Replacements in a nanobody against a DUF1871 protein

The starting design is a 122-residue nanobody modelled against a DUF1871 domain-containing protein from Burkholderiaceae, its three binding loops resting on a largely helical surface. All structures here are computed, and every verdict on binding comes from a prediction rather than a measurement.

Target: MKRAFIGLDLEVKKVLLKEWDPIGVGASPEADDEYNSYVQGISRMLREEKTVDELYSYLRWIEVEHIGLDGDELHTRTVAHRLMNLDKATR

Starting nanobody: EVQLQASGGGLVQAGGSLRLSCAASGSFFGPPPMAWYRQSPGKERELVAKSFGRRTNYADSVKGRFTISNDAAKNTVDLQMNSLKPEDTAVYYCNANSPSFSGGSFEVLSVWGQGTQVTVSS

Modelled complex:
């Protein structure tokens, strides 16, 4: 049973799955939770007002060191900016 | 700061099982990647198993015999070791990689627990 996200966590999850998706799993129900482990750390970075460069570096670290992909640096930077623009209050 | 405490080692006969546990204390930016390494006398430390998100990796020598599991609620990572062989004898270390921003930029800090001895007798 999947754990439900709300507020900022939910918005972060949506961006990771729909826009970042470095593996390319798409909207498959079986892969819905593929990126869930990264959501809370990213939400914390946003609430603590880390820079876009710090967030970009974190996403690249996941892509390269833990997923094992070369990644797309320009795309990932675009995703970092998109995350920075989420409404942190979401309320 | 993050600290790791490994436990569960011991002496076991070949074919037996042991379960190692690693408890993390301190503050993480979300659940960190966690891993088990081992080191035998005269050899370099080697990766045994690694867990992050839905991803796990195992050394070829332990595939099918060892299972890494993560409990984010308890901040623990366990290594279930079955069908143990004398060549599994080693000191086992747990490891976590934690993002840090204390220097004003992103960095990754590698944190190591103290080792726990596993001895497999023939």
């Amino acid at each position: 049973m999947k754990r439900a996200f709300i507020g900022l966590d939910l918005e972060v999850k949506k961006v990771l799955l729909k826009e970042w998706d470095p593996i390319g799993v798409g909207a498959s129900p079986e892969a819905d939770d593929e990126y869930n482990s990264y959501v809370q750390g990213i939400s914390r970075m946003l609430r603590e007002e880390k820079t876009v460069d710090e967030l970009y570096s974190y996403l690249r670290w996941i892509e390269v060191e833990h997923i094992g992909l070369d990644g797309d640096e320009l795309h990932t930077r675009t995703v970092a900016h998109r995350l920075m623009n989420l409404d942190k209050a979401t309320r | 700061e993050v600290q790791l405490q490994a436990s569960g080692g011991g002496l076991v006969q070949a074919g037996g099982s042991l379960r190692l546990s690693c408890a993390a204390s301190g503050s993480f930016f979300g659940p960190p990647p966690m891993a088990w390494y081992r080191q035998s006398p005269g050899k370099e430390r080697e990766l045994v198993a690694k867990s992050f998100g839905r991803r796990t990796n195992y050394a070829d020598s332990v595939k099918g015999r060892f299972t890494i599991s993560n409990d984010a609620a308890k901040n623990t990572v366990d290594l279930q070791m079955n069908s143990l062989k004398p060549e599994d004898t080693a000191v086992y270390y747990c490891n976590a990689n934690s993002p840090s921003f204390s220097g004003g930029s992103f960095e990754v800090l590698s944190v190591w627990g103290q080792g726990t001895q596993v001895t497999v007798s023939s």

Numbering is sequential along each chain. In CDR1, Phe29 lies against target Arg44 and Met45, and Pro33 against target Trp61 and His66. CDR2 reaches target Asp33, Glu34, Tyr38 and His66, while CDR3 covers target Met45, Tyr58 and Trp61. Every replacement is in the nanobody, and each variant is compared with the parent sequence, the best design so far.

What does Phe52→Leu/Gly104→Val do, given that Phe52 rests against target Tyr38 and His66 and Gly104 grazes target Glu54?

Prediction: The variant is a poorer predicted binder. It cannot be placed reliably on the target, so contacts offer no explanation.

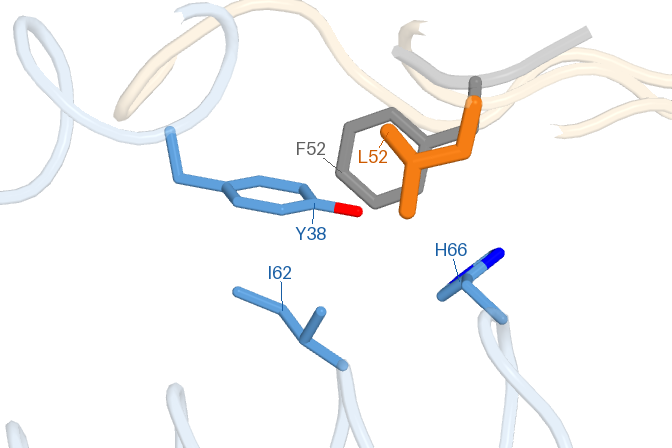
Phe52→Leu near target Tyr38, Ile62 and His66, with the old side chain gray, the new one orange and target residues blue. Each close-up shows one of several predicted models, with close polar atoms joined by dashes; the text goes by what most predictions agree on, which may be fewer bonds.

The backbone of Phe28 hydrogen-bonds to target Arg44, and Gly30 brushes target Gly41. How does Phe28→Met/Gly30→Arg fare?

Prediction: It comes out far behind in the prediction, with no dependable placement. Losing a flexible glycine may disturb CDR1, but neither replacement is tested alone.

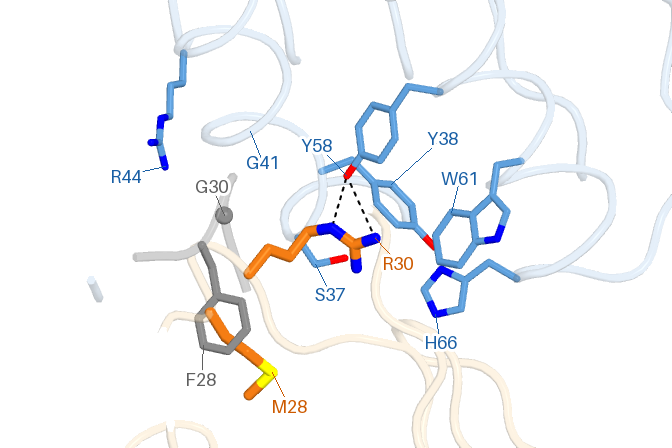
Phe28→Met/Gly30→Arg near target Tyr38, Gly41 and Arg44.

Pro33 sits against target Trp61 and His66, and Ser105 just reaches target Glu54. What follows from Pro33→Val/Ser105→Arg?

Prediction: The predicted gain is large, and this becomes the parent sequence. The new residues keep the same neighbors, but the nanobody shifts. Phe29 meets target Tyr58 and Pro31 meets target Ser37 and Tyr38, while some contacts of Phe28, Phe29 and Phe52 lapse. The new seating probably explains the gain, though neither replacement can claim it alone.

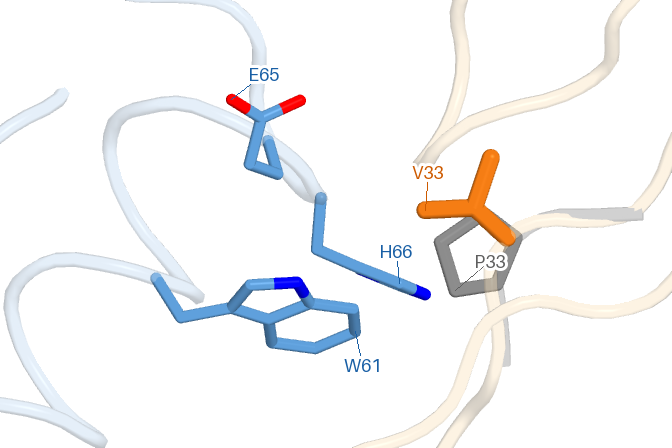
Pro33→Val near target Trp61, Glu65 and His66, with the old binder laid onto the new pose.

Gly53 shares a backbone hydrogen bond with target His66, and Arg105 skims target Glu54. Where does Gly53→Leu/Arg105→Tyr land?

Prediction: The pair is predicted to weaken binding. Leu53 leans on target His66 without that bond, and Tyr105 stays marginal. Pro32 also loses its backbone bond to His66, which may contribute.

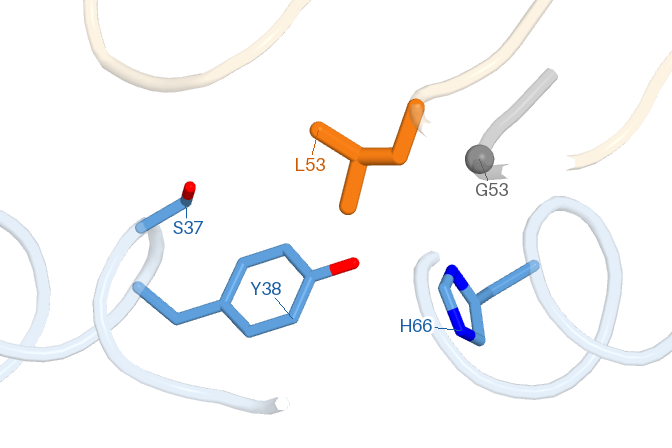
Gly53→Leu near target Ser37, Tyr38 and His66.

What happens with Asn97→Arg, at a CDR3 position now only lightly touching target Trp61?

Prediction: Predicted binding is about the same, and the parent sequence stays. Arg97 forms a salt bridge with target Glu65, perhaps worth little because water competes for both charges.

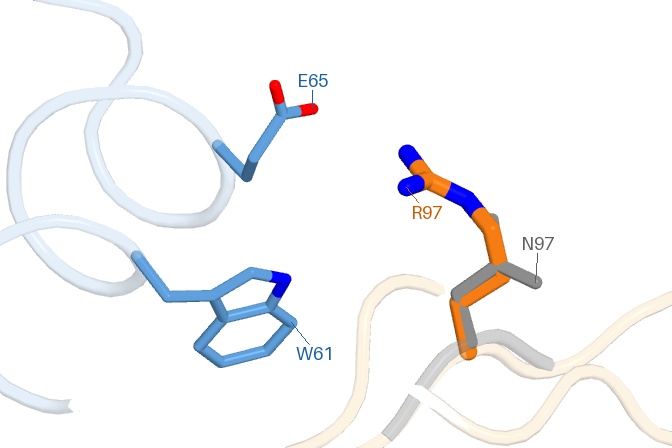
Asn97→Arg near target Trp61 and Glu65.

Pro32 and Gly53 both hydrogen-bond to target His66 through their backbones. How does Pro32→Thr/Gly53→Leu compare?

Prediction: It is a much poorer predicted binder. Both bonds disappear, leaving Thr32 grazing target Trp61 and Leu53 against target Tyr35 and Tyr38. Phe52 and Arg55 find extra nonpolar contacts, which apparently cannot make up for the lost hold on His66.

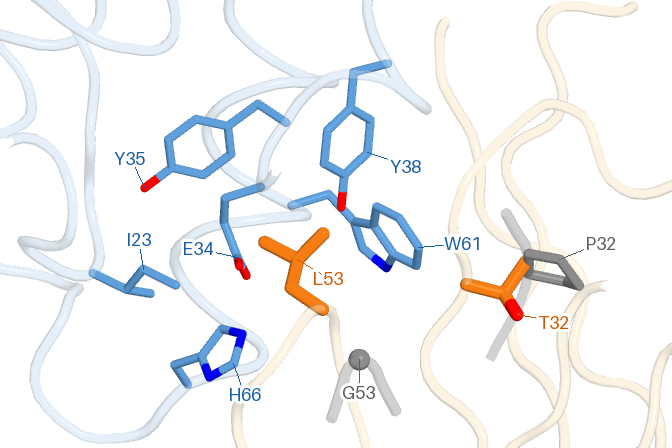
Pro32→Thr/Gly53→Leu near target Tyr35, Tyr38, Trp61 and His66.

Phe52 now lies along target His66, Ile67 and Gly68. What is the effect of Phe52→Met?

Prediction: The variant comes out ahead in the prediction and becomes the parent sequence. Met52 only brushes target Glu65 and His66, so the contacts do not explain the gain. A flexible chain may suit this spot better than a rigid ring.

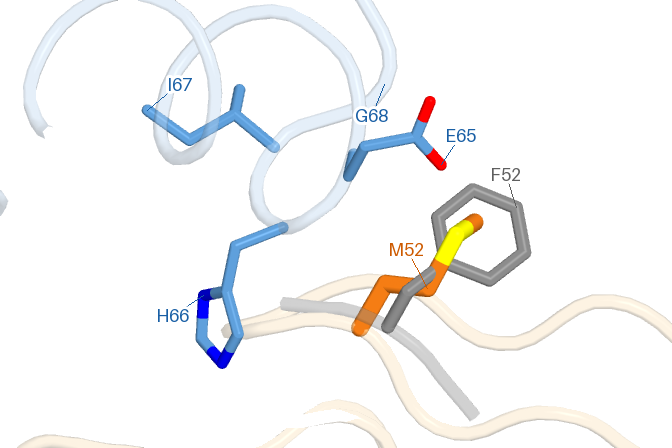
Phe52→Met near target Glu65, His66, Ile67 and Gly68.

In CDR3, Pro99 nestles against target Tyr58 and Trp61. What does Pro99→Tyr bring?

Prediction: It brings a large predicted loss, although Tyr99 keeps both neighbors and adds target Ser57. Proline's compact ring and restricted backbone probably matter more than extra surface.

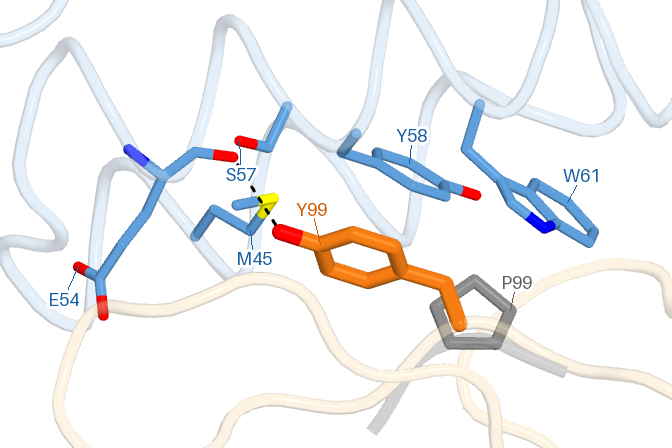
Pro99→Tyr near target Ser57, Tyr58 and Trp61.

Arg54 lies against target Glu34 and forms a salt bridge with it. How does Arg54→Phe fare?

Prediction: Predicted binding hardly moves, and the replacement is not kept. Phe54 contacts target Ile23, Glu34 and Ile67, so nonpolar packing seems to offset the lost charge pair.

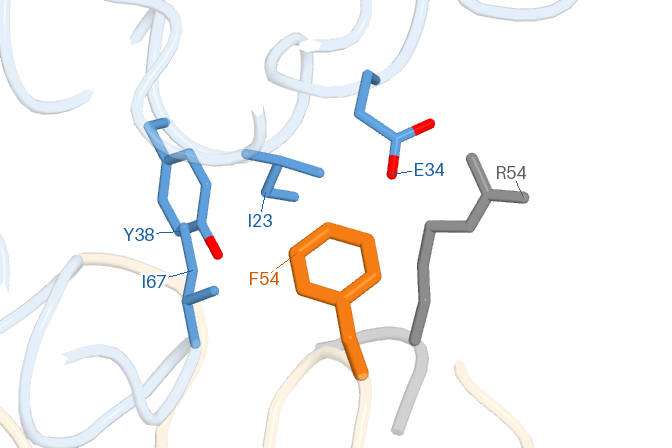
Arg54→Phe near target Ile23, Glu34 and Ile67.

Pro31 fits against target Ser37, Tyr38 and His66, and Arg55 hydrogen-bonds to the backbone of target Ile67. What about Pro31→Gln/Arg55→Lys?

Prediction: This pair falls far behind in the prediction. Gln31 gives up the packing for a backbone bond to target His66, Pro32 loses its own bond there, and Lys55 scarcely reaches target Ile67. Either loop could be responsible.

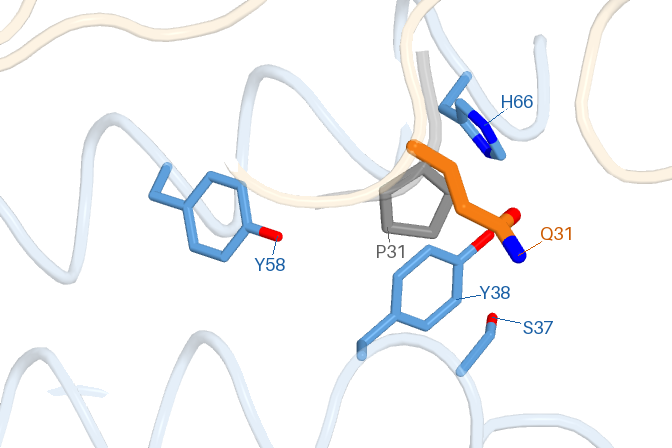
Pro31→Gln near target Ser37, Tyr38 and His66.

What does Pro99→Leu do where the proline meets the rings of target Tyr58 and Trp61?

Prediction: It is predicted to weaken binding greatly, and its position on the target is uncertain. Together with the tyrosine result, this suggests that the site needs proline's shape and that hydrophobicity is not enough.

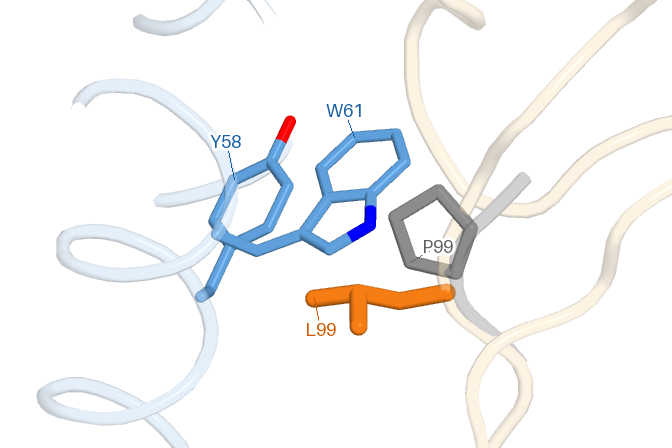
Pro99→Leu near target Tyr58 and Trp61.

Phe106 covers target Ser57, Tyr58 and Trp61. How does Phe106→His compare?

Prediction: The predicted loss is large. His106 keeps target Ser57 and Trp61 but misses Tyr58, and Phe101 leaves target Lys50. A smaller, more polar ring probably covers this aromatic patch less well.

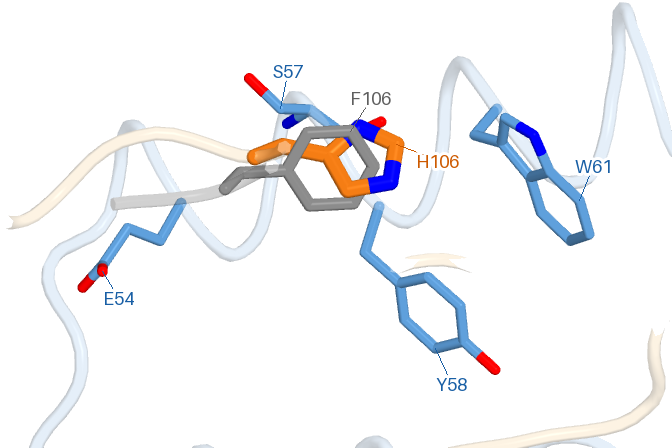
Phe106→His near target Ser57, Tyr58 and Trp61.

With Pro31 against target Ser37, Tyr38 and His66, and Gly104 just reaching target Glu54, what follows from Pro31→Lys/Gly104→Ala?

Prediction: The result is a far poorer predicted binder. The backbones of Lys31 and Ala104 bond to target His66 and Lys50 respectively, and the nanobody's own Lys50 pairs with target Glu65. However, the packing at position 31 goes, as do Pro32's bond to His66 and Phe29's contacts with target Met45 and Tyr58. The new polar links seem unable to repay this disruption of CDR1.

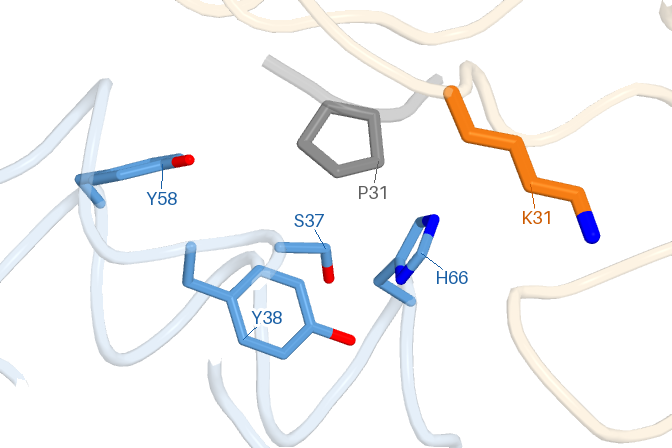
Pro31→Lys near target Ser37, Tyr38 and His66.

Phe101 rests on target Met45, Lys50 and Glu54. What is the effect of Phe101→Leu?

Prediction: The two are about level in the prediction, so Phe101 stays. Leu101 contacts target Arg44, Met45 and Lys50, suggesting that a nonpolar side chain serves here without being aromatic.

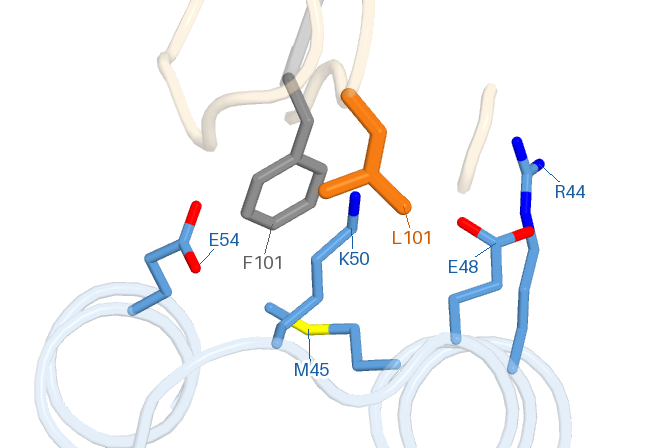
Phe101→Leu near target Arg44, Met45, Lys50 and Glu54.

How does Pro31→Tyr fare on its own, in the spot bounded by target Ser37, Tyr38 and His66?

Prediction: It produces a large predicted loss. Tyr31 touches target Ser37 and bonds to His66 through its backbone, but misses Tyr38, and Pro32 loses its His66 bond. All the Pro31 replacements break that bond, so this proline probably positions its neighbor.

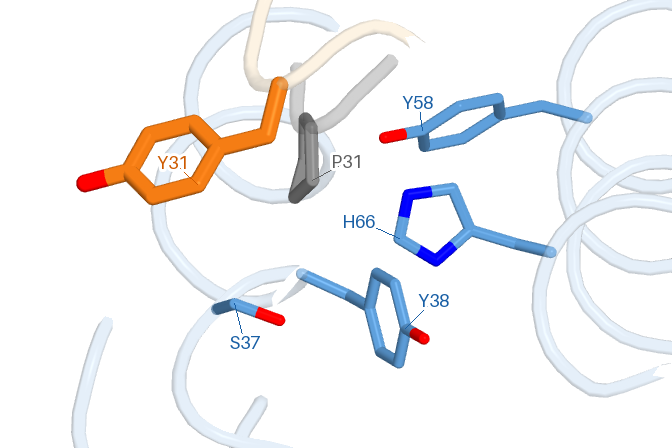
Pro31→Tyr near target Ser37, Tyr38 and His66.

Met52 brushes target Glu65 and His66, and Ser98 grazes target Trp61. Where does Met52→Phe/Ser98→Val land?

Prediction: It lands far behind in the prediction. Phe52 meets target His66 and Gly68, while Val98 has no lasting contact. Phe29 trades target Gly41 and Tyr58 for Glu48 and Lys50, and Phe28 regains its bond to target Arg44, resembling the starting arrangement. Undoing the earlier gain at position 52 probably contributes, but valine's share is unknown.

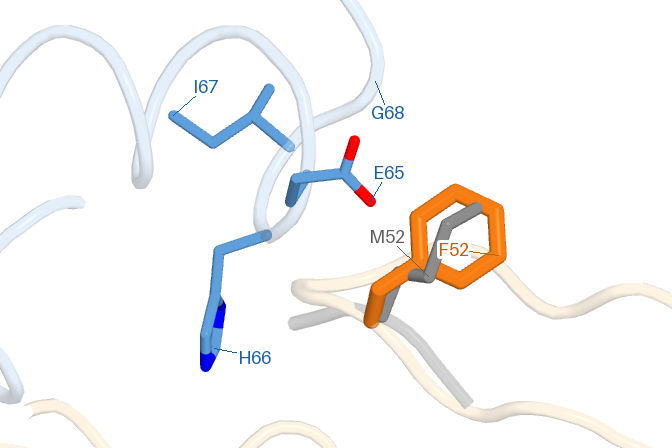
Met52→Phe near target Glu65, His66, Ile67 and Gly68.

Val33 lies against target Trp61 and His66, and Phe101 against target Met45, Lys50 and Glu54. What does Val33→Leu/Phe101→Ser do?

Prediction: The variant is a poorer predicted binder. Leu33 keeps the same neighbors. Ser101 hydrogen-bonds to target Lys50 and Glu54, and Arg105 adds a backbone bond to Glu54. Lost nonpolar cover on target Met45 is a plausible cause, though Leu33's extra bulk may also count.

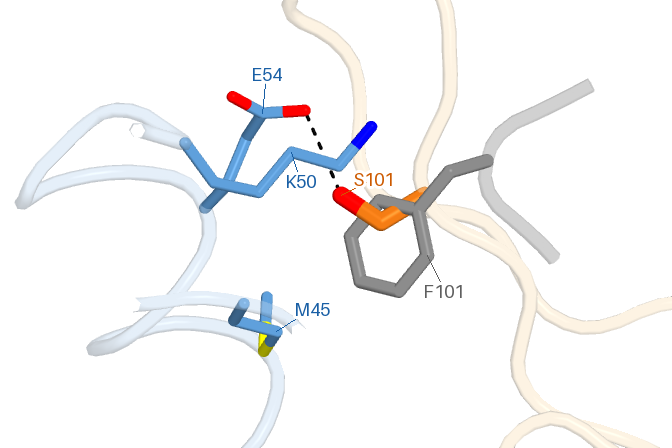
Phe101→Ser near target Met45, Lys50 and Glu54.

In the current parent sequence, Gly53 makes only slight contact with target His66. What happens with Gly53→Leu alone?

Prediction: It is predicted to strengthen binding and is kept. Leu53 lies against target His66 and Ile67 and forms a backbone-to-backbone bond with His66, while Arg54 shifts its packing from target Glu34 to Ile23. Leucine probably adds nonpolar contact without disturbing Pro32's bond. The earlier Leu53 variants had Phe52 and a second replacement, and either difference might explain their losses.

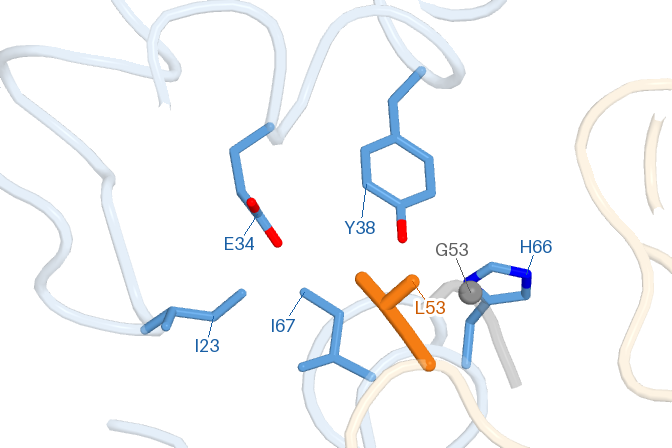
Gly53→Leu near target Ile23, Glu34, His66 and Ile67.

Phe29 sits among target Gly41, Met45 and Tyr58. How does Phe29→Tyr compare?

Prediction: The added hydroxyl gives a predicted loss. Tyr29 hydrogen-bonds to target Gly41 and Glu48 and contacts Arg44 and Met45, but leaves Tyr58. The nanobody's Lys50 pairs with target Glu65, while Pro32 and Arg55 lose their bonds to target His66 and Gly68. Satisfying the hydroxyl may pull the ring from its seat.

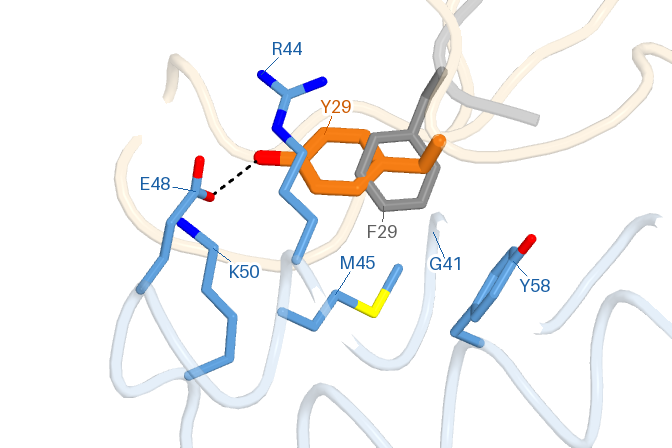
Phe29→Tyr near target Gly41, Met45, Glu48 and Tyr58.

The best design overall carries Pro33→Val/Phe52→Met/Gly53→Leu/Ser105→Arg. It is a far better predicted binder than the starting design, and its interface is modelled with confidence.

Final nanobody: EVQLQASGGGLVQAGGSLRLSCAASGSFFGPPVMAWYRQSPGKERELVAKSMLRRTNYADSVKGRFTISNDAAKNTVDLQMNSLKPEDTAVYYCNANSPSFSGGRFEVLSVWGQGTQVTVSS

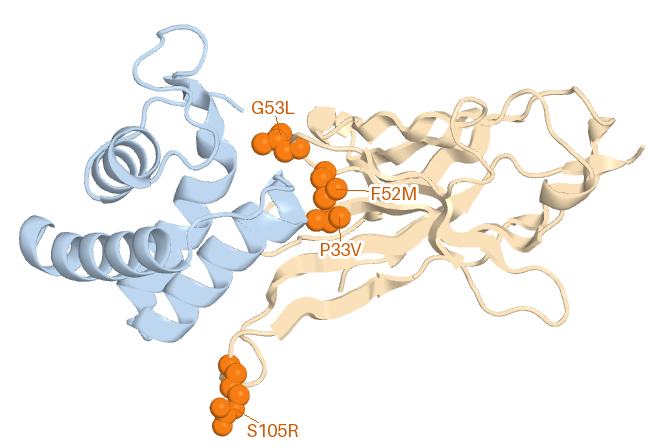
The final complex, with the target pale blue, the nanobody pale orange and side chains that differ from the start as orange spheres.

The predictions favor nonpolar cover over target Met45, Tyr58 and Trp61. Phe29, Pro99 and Phe106 supply it, supported by Val33 and Val108, with either phenylalanine or leucine at 101. They also favor a close backbone fit around target His66, with Pro31 against target Tyr38 and Pro32 keeping its hydrogen bond. In CDR2, flexible Met52 beside nonpolar Leu53 suits the target's His66 and Ile67, and position 54 accepted either arginine or phenylalanine when tested.

The predictions argue against replacing Pro31 or Pro99, making the rings at 29 or 106 more polar, or breaking Pro32's bond to target His66. Added salt bridges and hydrogen bonds bring no predicted benefit when they cost this close packing.